# Side-chain changes in a minibinder against an RNA 2',3'-cyclic phosphodiesterase

The target is an RNA 2',3'-cyclic phosphodiesterase from Eubacteriales, with the sequence: MQNLRLFIAIDVPDSLKNSLTELQRTIFADSSVKLVEQQNLHLTLKFLGETPGDKCPDIVQAMQQTVIGCPPFQLRLHGLGIFPTRGNPKVVWVGIGGARGKLITLQQNLEQNLAGFGFPVEGRKYSPHLTLGRLREPLNLNQLQTNIGRYREQEFGAWQVSAIKLMQSTLTKAGPIYKVLATIPLG

The starting design is a 63-residue helical minibinder: MSRKEEILELMLRLSPTEFYNRVFPENKELIKEILEDDEIFDRFPDDMFEMLIQYLDDDEEEW

Predicted complex (target, then binder):
Amino acid sequence: MQNLRLFIAIDVPDSLKNSLTELQRTIFADSSVKLVEQQNLHLTLKFLGETPGDKCPDIVQAMQQTVIGCPPFQLRLHGLGIFPTRGNPKVVWVGIGGARGKLITLQQNLEQNLAGFGFPVEGRKYSPHLTLGRLREPLNLNQLQTNIGRYREQEFGAWQVSAIKLMQSTLTKAGPIYKVLATIPLG
Amino acid sequence: MSRKEEILELMLRLSPTEFYNRVFPENKELIKEILEDDEIFDRFPDDMFEMLIQYLDDDEEEW
Repeated sequence: MQNLRLFIAIDVPDSLKNSLTELQRTIFADSSVKLVEQQNLHLTLKFLGETPGDKCPDIVQAMQQTVIGCPPFQLRLHGLGIFPTRGNPKVVWVGIGGARGKLITLQQNLEQNLAGFGFPVEGRKYSPHLTLGRLREPLNLNQLQTNIGRYREQEFGAWQVSAIKLMQSTLTKAGPIYKVLATIPLG
Repeated sequence: MSRKEEILELMLRLSPTEFYNRVFPENKELIKEILEDDEIFDRFPDDMFEMLIQYLDDDEEEW
């Protein structure tokens, strides 16, 4: 039995990926940052971790149950944030607006349906965001704080969510490679 | 295998939720050391890195 490293995600269209890559260049110039590569930019719904490959049919069934009665909805990329919120920043991300309530409901339903197949429910409240990069070292906060303030209210585009995807992650020396294992259209 | 290597192996295998429930409570200081270790940085799964940062943020007044 072969284990796969899995997560469930929503794609972002290529036009928005181009805008996000341009933003990355602007805000991380000369920074020691592990950027999320353009092809890997995504909105995560749930991380599953190492999962036996024979569980994929159950995961797909839970995803199919999740999208029943959920028509496509629109999201917006809005503002910049960091994790942690106090101390030295480690992660920089773009916020999610638009039909955010529908997204949260979808994610909650996904959690419940996966729990029926033995996948633990996440204890933390789901906080939608799109990760731009990880910081290797604590930064002097001055420039990062300036950029966060500059872009706090910035809109980076909108798109219609029409599917959720089961993704496999493989770590390589050059970074993660993501493979789509299933695409489940919204209804 | 060193304790760091054992923790890193669990980070690679477990989901963030499983790791938080099973490993995180008794190993917070070592996890902080691992998150700052430049030699591990590129090997660290992105999903686990991000979730651990958020878990530490929830539990710490200062980090």

The site spans several target strands and adjoining loops. It offers nonpolar surface at F47, F83, P84 and V91, positive charges at R5, K34, K90, R124, R134 and R136, and negative charges at E50 and E122. Helix 4 of the binder supplies much of the starting interface.

All structures and binding effects described here are computed, and none is measured. Each variant changes binder residues and is compared with the baseline, the best design up to that point.

## 1. R13->Q/D47->E

The R13->Q/D47->E variant, modelled with the target, seems to bind about as well as the baseline. In helix 1, Q13 loses the backbone hydrogen bond and most of the packing that R13 has with target E50. In helix 4, E47 still lies against target F47 but trades the salt bridge to target R5 for a hydrogen bond to target H42. These differences appear tolerable, but neither change is retained.

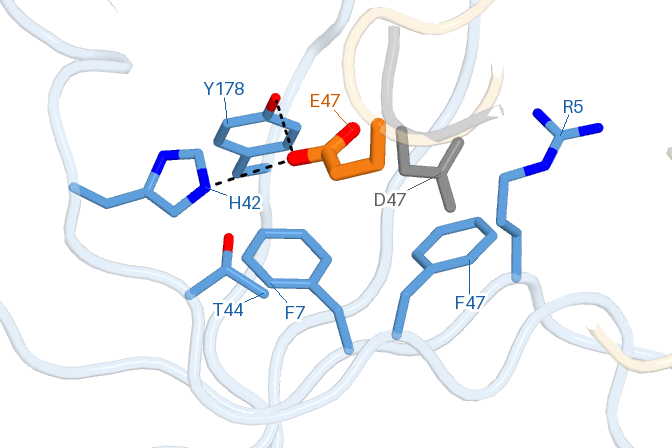
D47->E beside target R5, H42 and F47, with the old side chain in gray, the new one in orange and target residues in blue. In every panel, a dashed line is a polar contact in that particular model; the text goes by what most predictions agree on, which may be fewer bonds.

## 2. D42->Y/E50->L

With D42->Y/E50->L, the binder is predicted to hold the target more loosely, and it finds no reliable placement. In the baseline, D42 of helix 3 pairs with target R136, while binder E50 in helix 4 hydrogen-bonds to target H129 and T131. Tyrosine lacks the charge for the first role and leucine the polar atoms for the second, so either could be responsible.

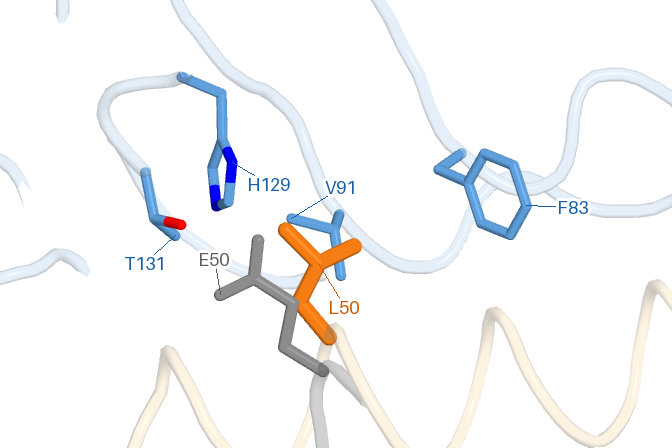
E50->L with target F83, V91, H129 and T131.

## 3. E18->T/D57->Y

Introducing E18->T/D57->Y brings little change in expected binding. Position 18 in helix 2 only grazes target P120 to begin with. In helix 4, Y57 gives up the two hydrogen bonds of D57 to target T85 and rests against target F83 and P84. Binder E61 now bonds to the T85 backbone, which may compensate.

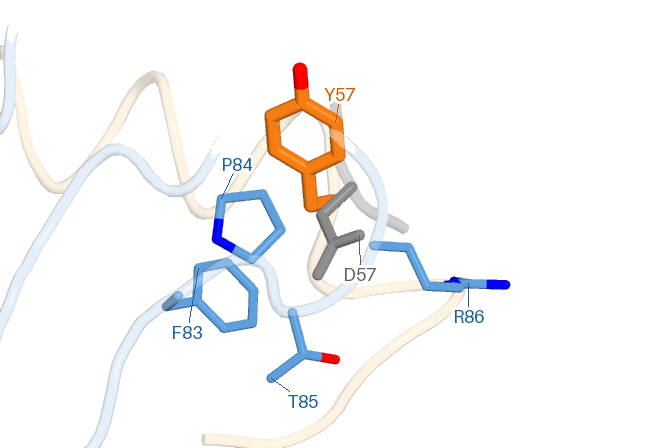
D57->Y with target F83, P84, T85 and R86.

## 4. R13->K/W63->F

The model suggests that R13->K/W63->F leaves affinity roughly where it was. K13 keeps the positive charge but only brushes target E50. At the binder's C-terminus, F63 loses the tryptophan's contacts with target P84 and K90. Neither original side chain seems essential.

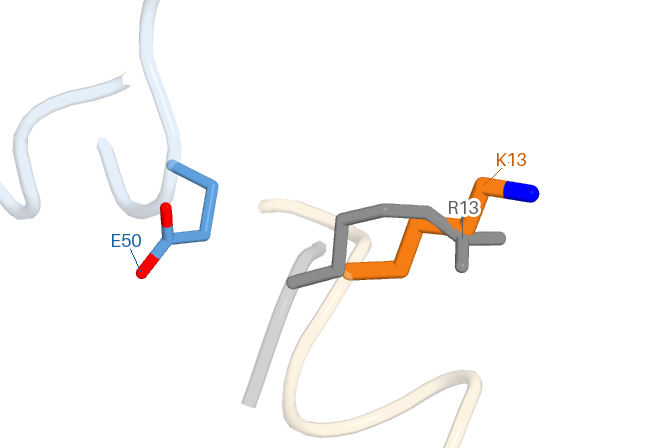
R13->K beside target E50.

## 5. L12->D/D47->R

The L12->D/D47->R variant is seemingly a weaker binder in the model, which cannot place it with confidence. Both original residues engage target R5, L12 of helix 1 through its backbone and D47 through a salt bridge. Arginine at 47 would set like charges together, while aspartate at 12 might unsettle its helix. Their effects cannot be separated.

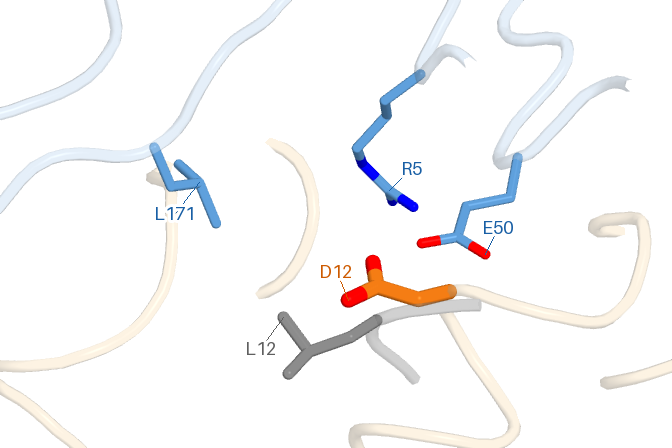
L12->D, with the variant laid onto the baseline pose, near target R5, E50 and L171.

## 6. S15->T/I53->V

With S15->T/I53->V, predicted binding is much like that of the baseline. The loop residue at 15 goes from faint contact with target F47, L48 and G49 to no consistent contact. In helix 4, V53 preserves the isoleucine's packing against target F83, P84 and K90 and also meets V91. This patch apparently accepts a smaller branched side chain.

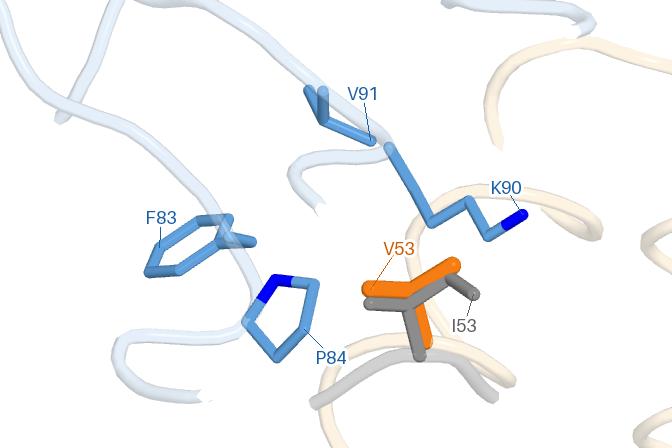
I53->V with target F83, P84, K90 and V91.

## 7. F41->D/D57->Q

For F41->D/D57->Q, the computed verdict is essentially no change. F41 in helix 3 lies across target K34, R134, L135 and R136, whereas D41 hardly reaches R134. Q57 keeps the contact with target P84 and the bond to the T85 backbone, but loses the second T85 bond. The contacts do not explain why removing so much packing costs so little.

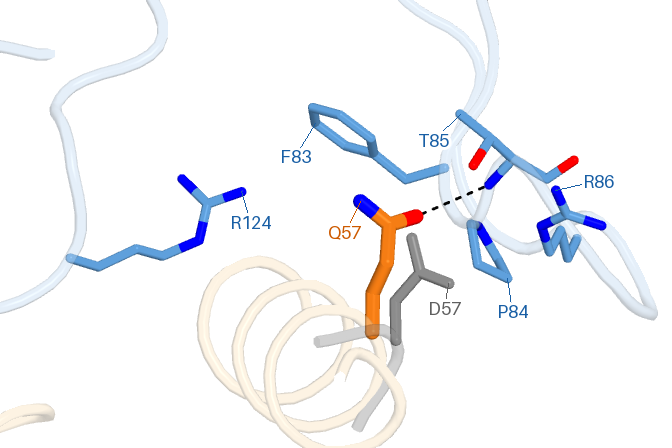
D57->Q with target F83, P84, T85, R86 and R124.

## 8. R13->F/D42->R

The model puts affinity lower after R13->F/D42->R. F13 still leans on target E50, although the backbone hydrogen bond shifts to binder L12. R42 loses the salt bridge to target R136 and only skims K34. Reversing a charge beside these basic residues is a plausible cause, though the phenylalanine may contribute.

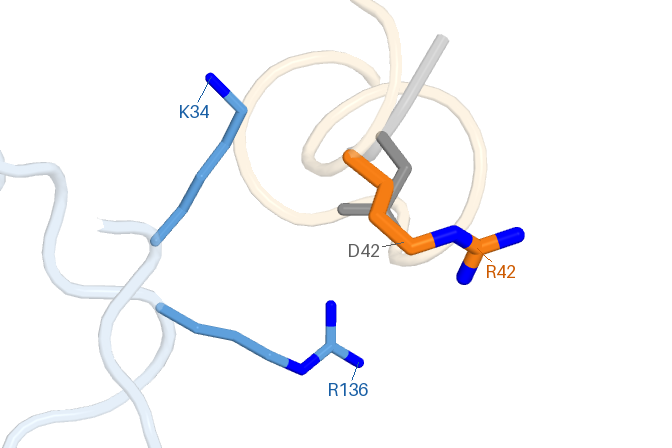
D42->R with target K34 and R136.

## 9. Y20->R/D47->E

The Y20->R/D47->E variant, modelled in the complex, appears to be a much stronger binder. Y20 in helix 2 has no regular partner on the target, but R20 forms a salt bridge with target E122. E47 keeps both the bridge to target R5 and the packing on F47, and binder S15 settles against target L48.

Because D47->E brings no gain in variant 1, the new charge pair is the likelier explanation, although Y20->R is never tested alone. Both changes enter the baseline.

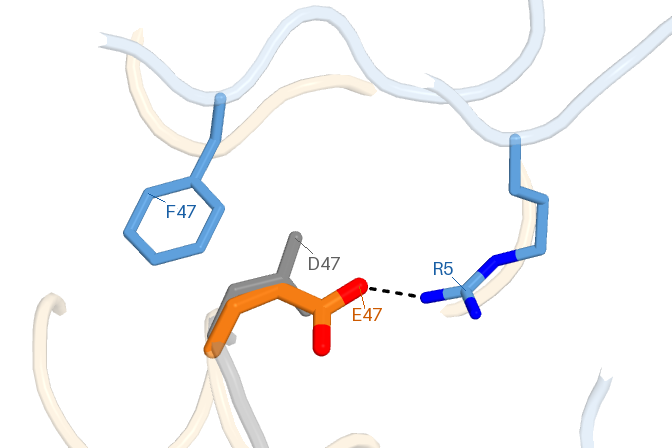
D47->E with target R5 and F47.

## 10. Y55->Q/D57->I

With Y55->Q/D57->I, the predicted grip on the target loosens. In helix 4, Y55 hydrogen-bonds to target E122 and packs against E122 and R124, while Q55 offers only a bond to R124. I57 touches target F83 and P84, but its side chain cannot hydrogen-bond to T85. Salt bridges to target K34 and R5 also disappear, suggesting a wider disturbance.

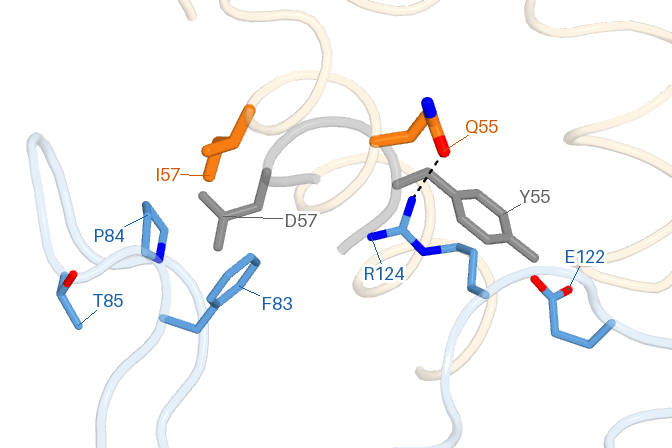
Y55->Q/D57->I with target F83, P84, T85, E122 and R124.

## 11. P16->I/I53->F

Introducing P16->I/I53->F is expected to impair binding severely. I16 in helix 2 meets target F47 as the proline does. F53 keeps target P84 and K90 but loses F83, and binder R13 parts from target E50. The ring may be too bulky for a place that accommodates isoleucine and valine, or replacing proline may alter the start of helix 2.

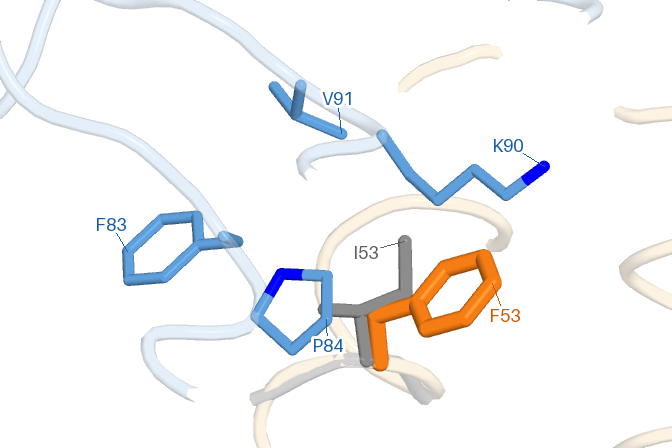
I53->F with target F83, P84, K90 and V91.

## 12. D57->L/E61->D

The model suggests that D57->L/E61->D leaves affinity far lower than before. L57 exchanges the hydrogen bonds to target T85 for nonpolar contact with F83 and P84. In the binder's tail, D61 is as marginal to target R86 as E61. Unlike in variant 3, residue 61 gains no replacement bond to T85, which may matter. Binder R13 and S15 also lose their target contacts.

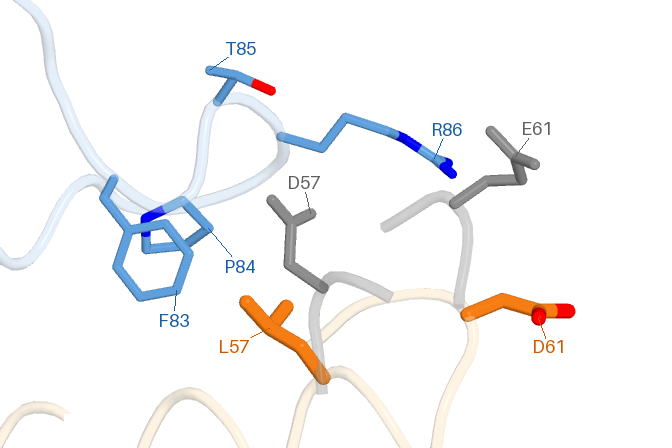
D57->L/E61->D with target F83, P84, T85 and R86.

## 13. I34->L/D57->E

The I34->L/D57->E variant is seemingly a stronger binder in the modelled complex. Position 34 in helix 2 has no lasting target contact with either side chain. E57 retains both hydrogen bonds to target T85 and adds packing against it, presumably through its extra methylene. The backbone of binder F44 also gains a bond to target R134. The glutamate offers the more direct explanation, but an indirect effect of L34 remains possible. Both changes are carried forward.

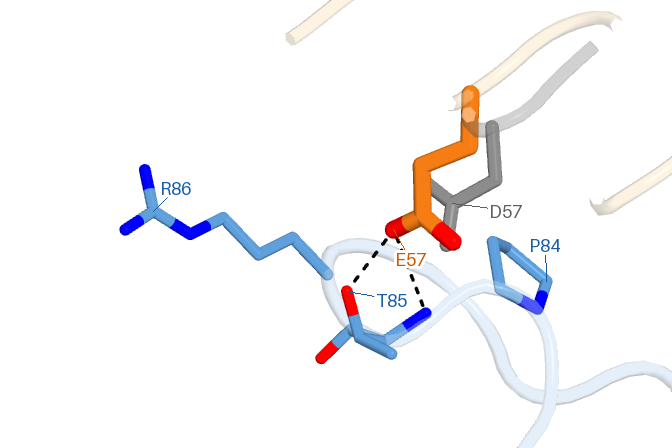
D57->E with target P84, T85 and R86.

## 14. F49->Y/Q54->R

With F49->Y/Q54->R, both in helix 4, predicted binding stays close to the baseline. Y49 packs against target K90, V91 and R134 just as phenylalanine does. R54 keeps the glutamine's packing on target F83 and R124, but replaces a hydrogen bond to R124 with a nearby like charge. The preserved packing may explain the tolerance.

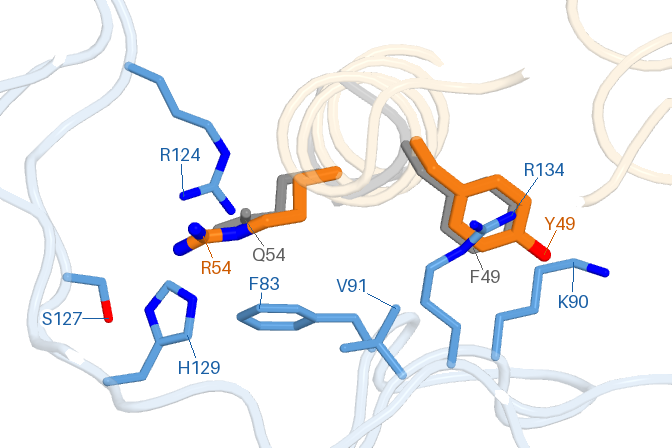
F49->Y/Q54->R with target F83, K90, V91, R124, S127, H129 and R134.

## 15. N21->R/Q54->R

For N21->R/Q54->R, the calculation indicates little change in binding. N21 in helix 2 scarcely meets target P120, whereas R21 packs against it and bonds to the backbone of target V121. R54 again sits close to target R124 without a hydrogen bond. The added contacts yield no net gain, and the baseline stands.

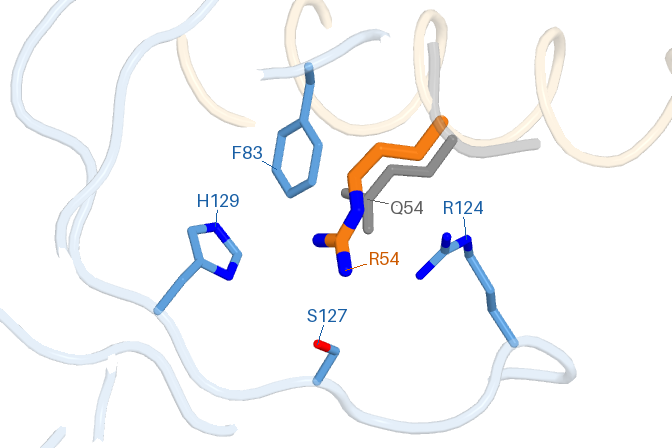
Q54->R with target F83, R124, S127 and H129.

## The resulting design

The best design is variant 13, which carries Y20->R/I34->L/D47->E/D57->E: MSRKEEILELMLRLSPTEFRNRVFPENKELIKELLEDDEIFDRFPDEMFEMLIQYLEDDEEEW

It is predicted to bind far better than the starting design, with a confidently modelled interface. The R20 and E47 salt bridges seen in variant 9 are not among its consistent contacts, however, so their role remains uncertain.

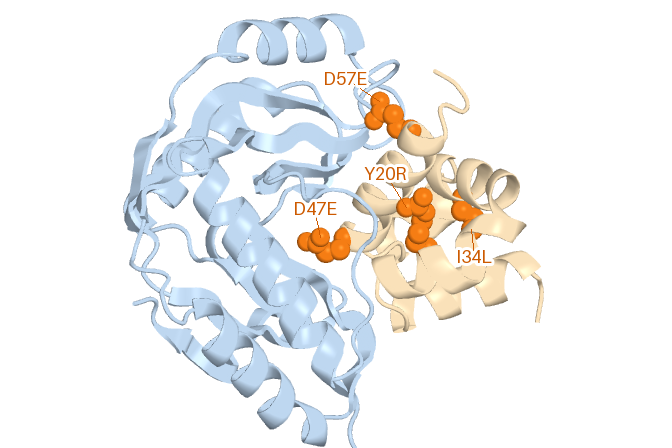
The whole final complex, with the target in pale blue, the binder in pale orange and the side chains that differ from the start as orange spheres.

## What the target asks of a binder

The predictions favor a helix 4 that combines compact packing with well-placed polar groups, although paired changes make each preference an inference. Binder position 49 suits an aromatic ring against target K90, V91 and R134, and position 53 suits isoleucine or valine against target F83 and P84. Glutamate at binder 50 bonds to target H129 and T131, and glutamate at 57 bonds to target T85.

Acidic residues at binder 42, 46, 47 and 58 complement the target's basic side chains. Near target E122, the favored designs have arginine at binder 20 and tyrosine at 55. Binder positions 13, 41, 54 and 63 tolerate at least some substitution.

The changes to avoid are those found in variants predicted to bind more weakly: chiefly arginine at 42 or 47, leucine at 50, phenylalanine at 53, and leucine or isoleucine at 57. Their partner changes, including the loss of P16 or Y55, deserve the same caution.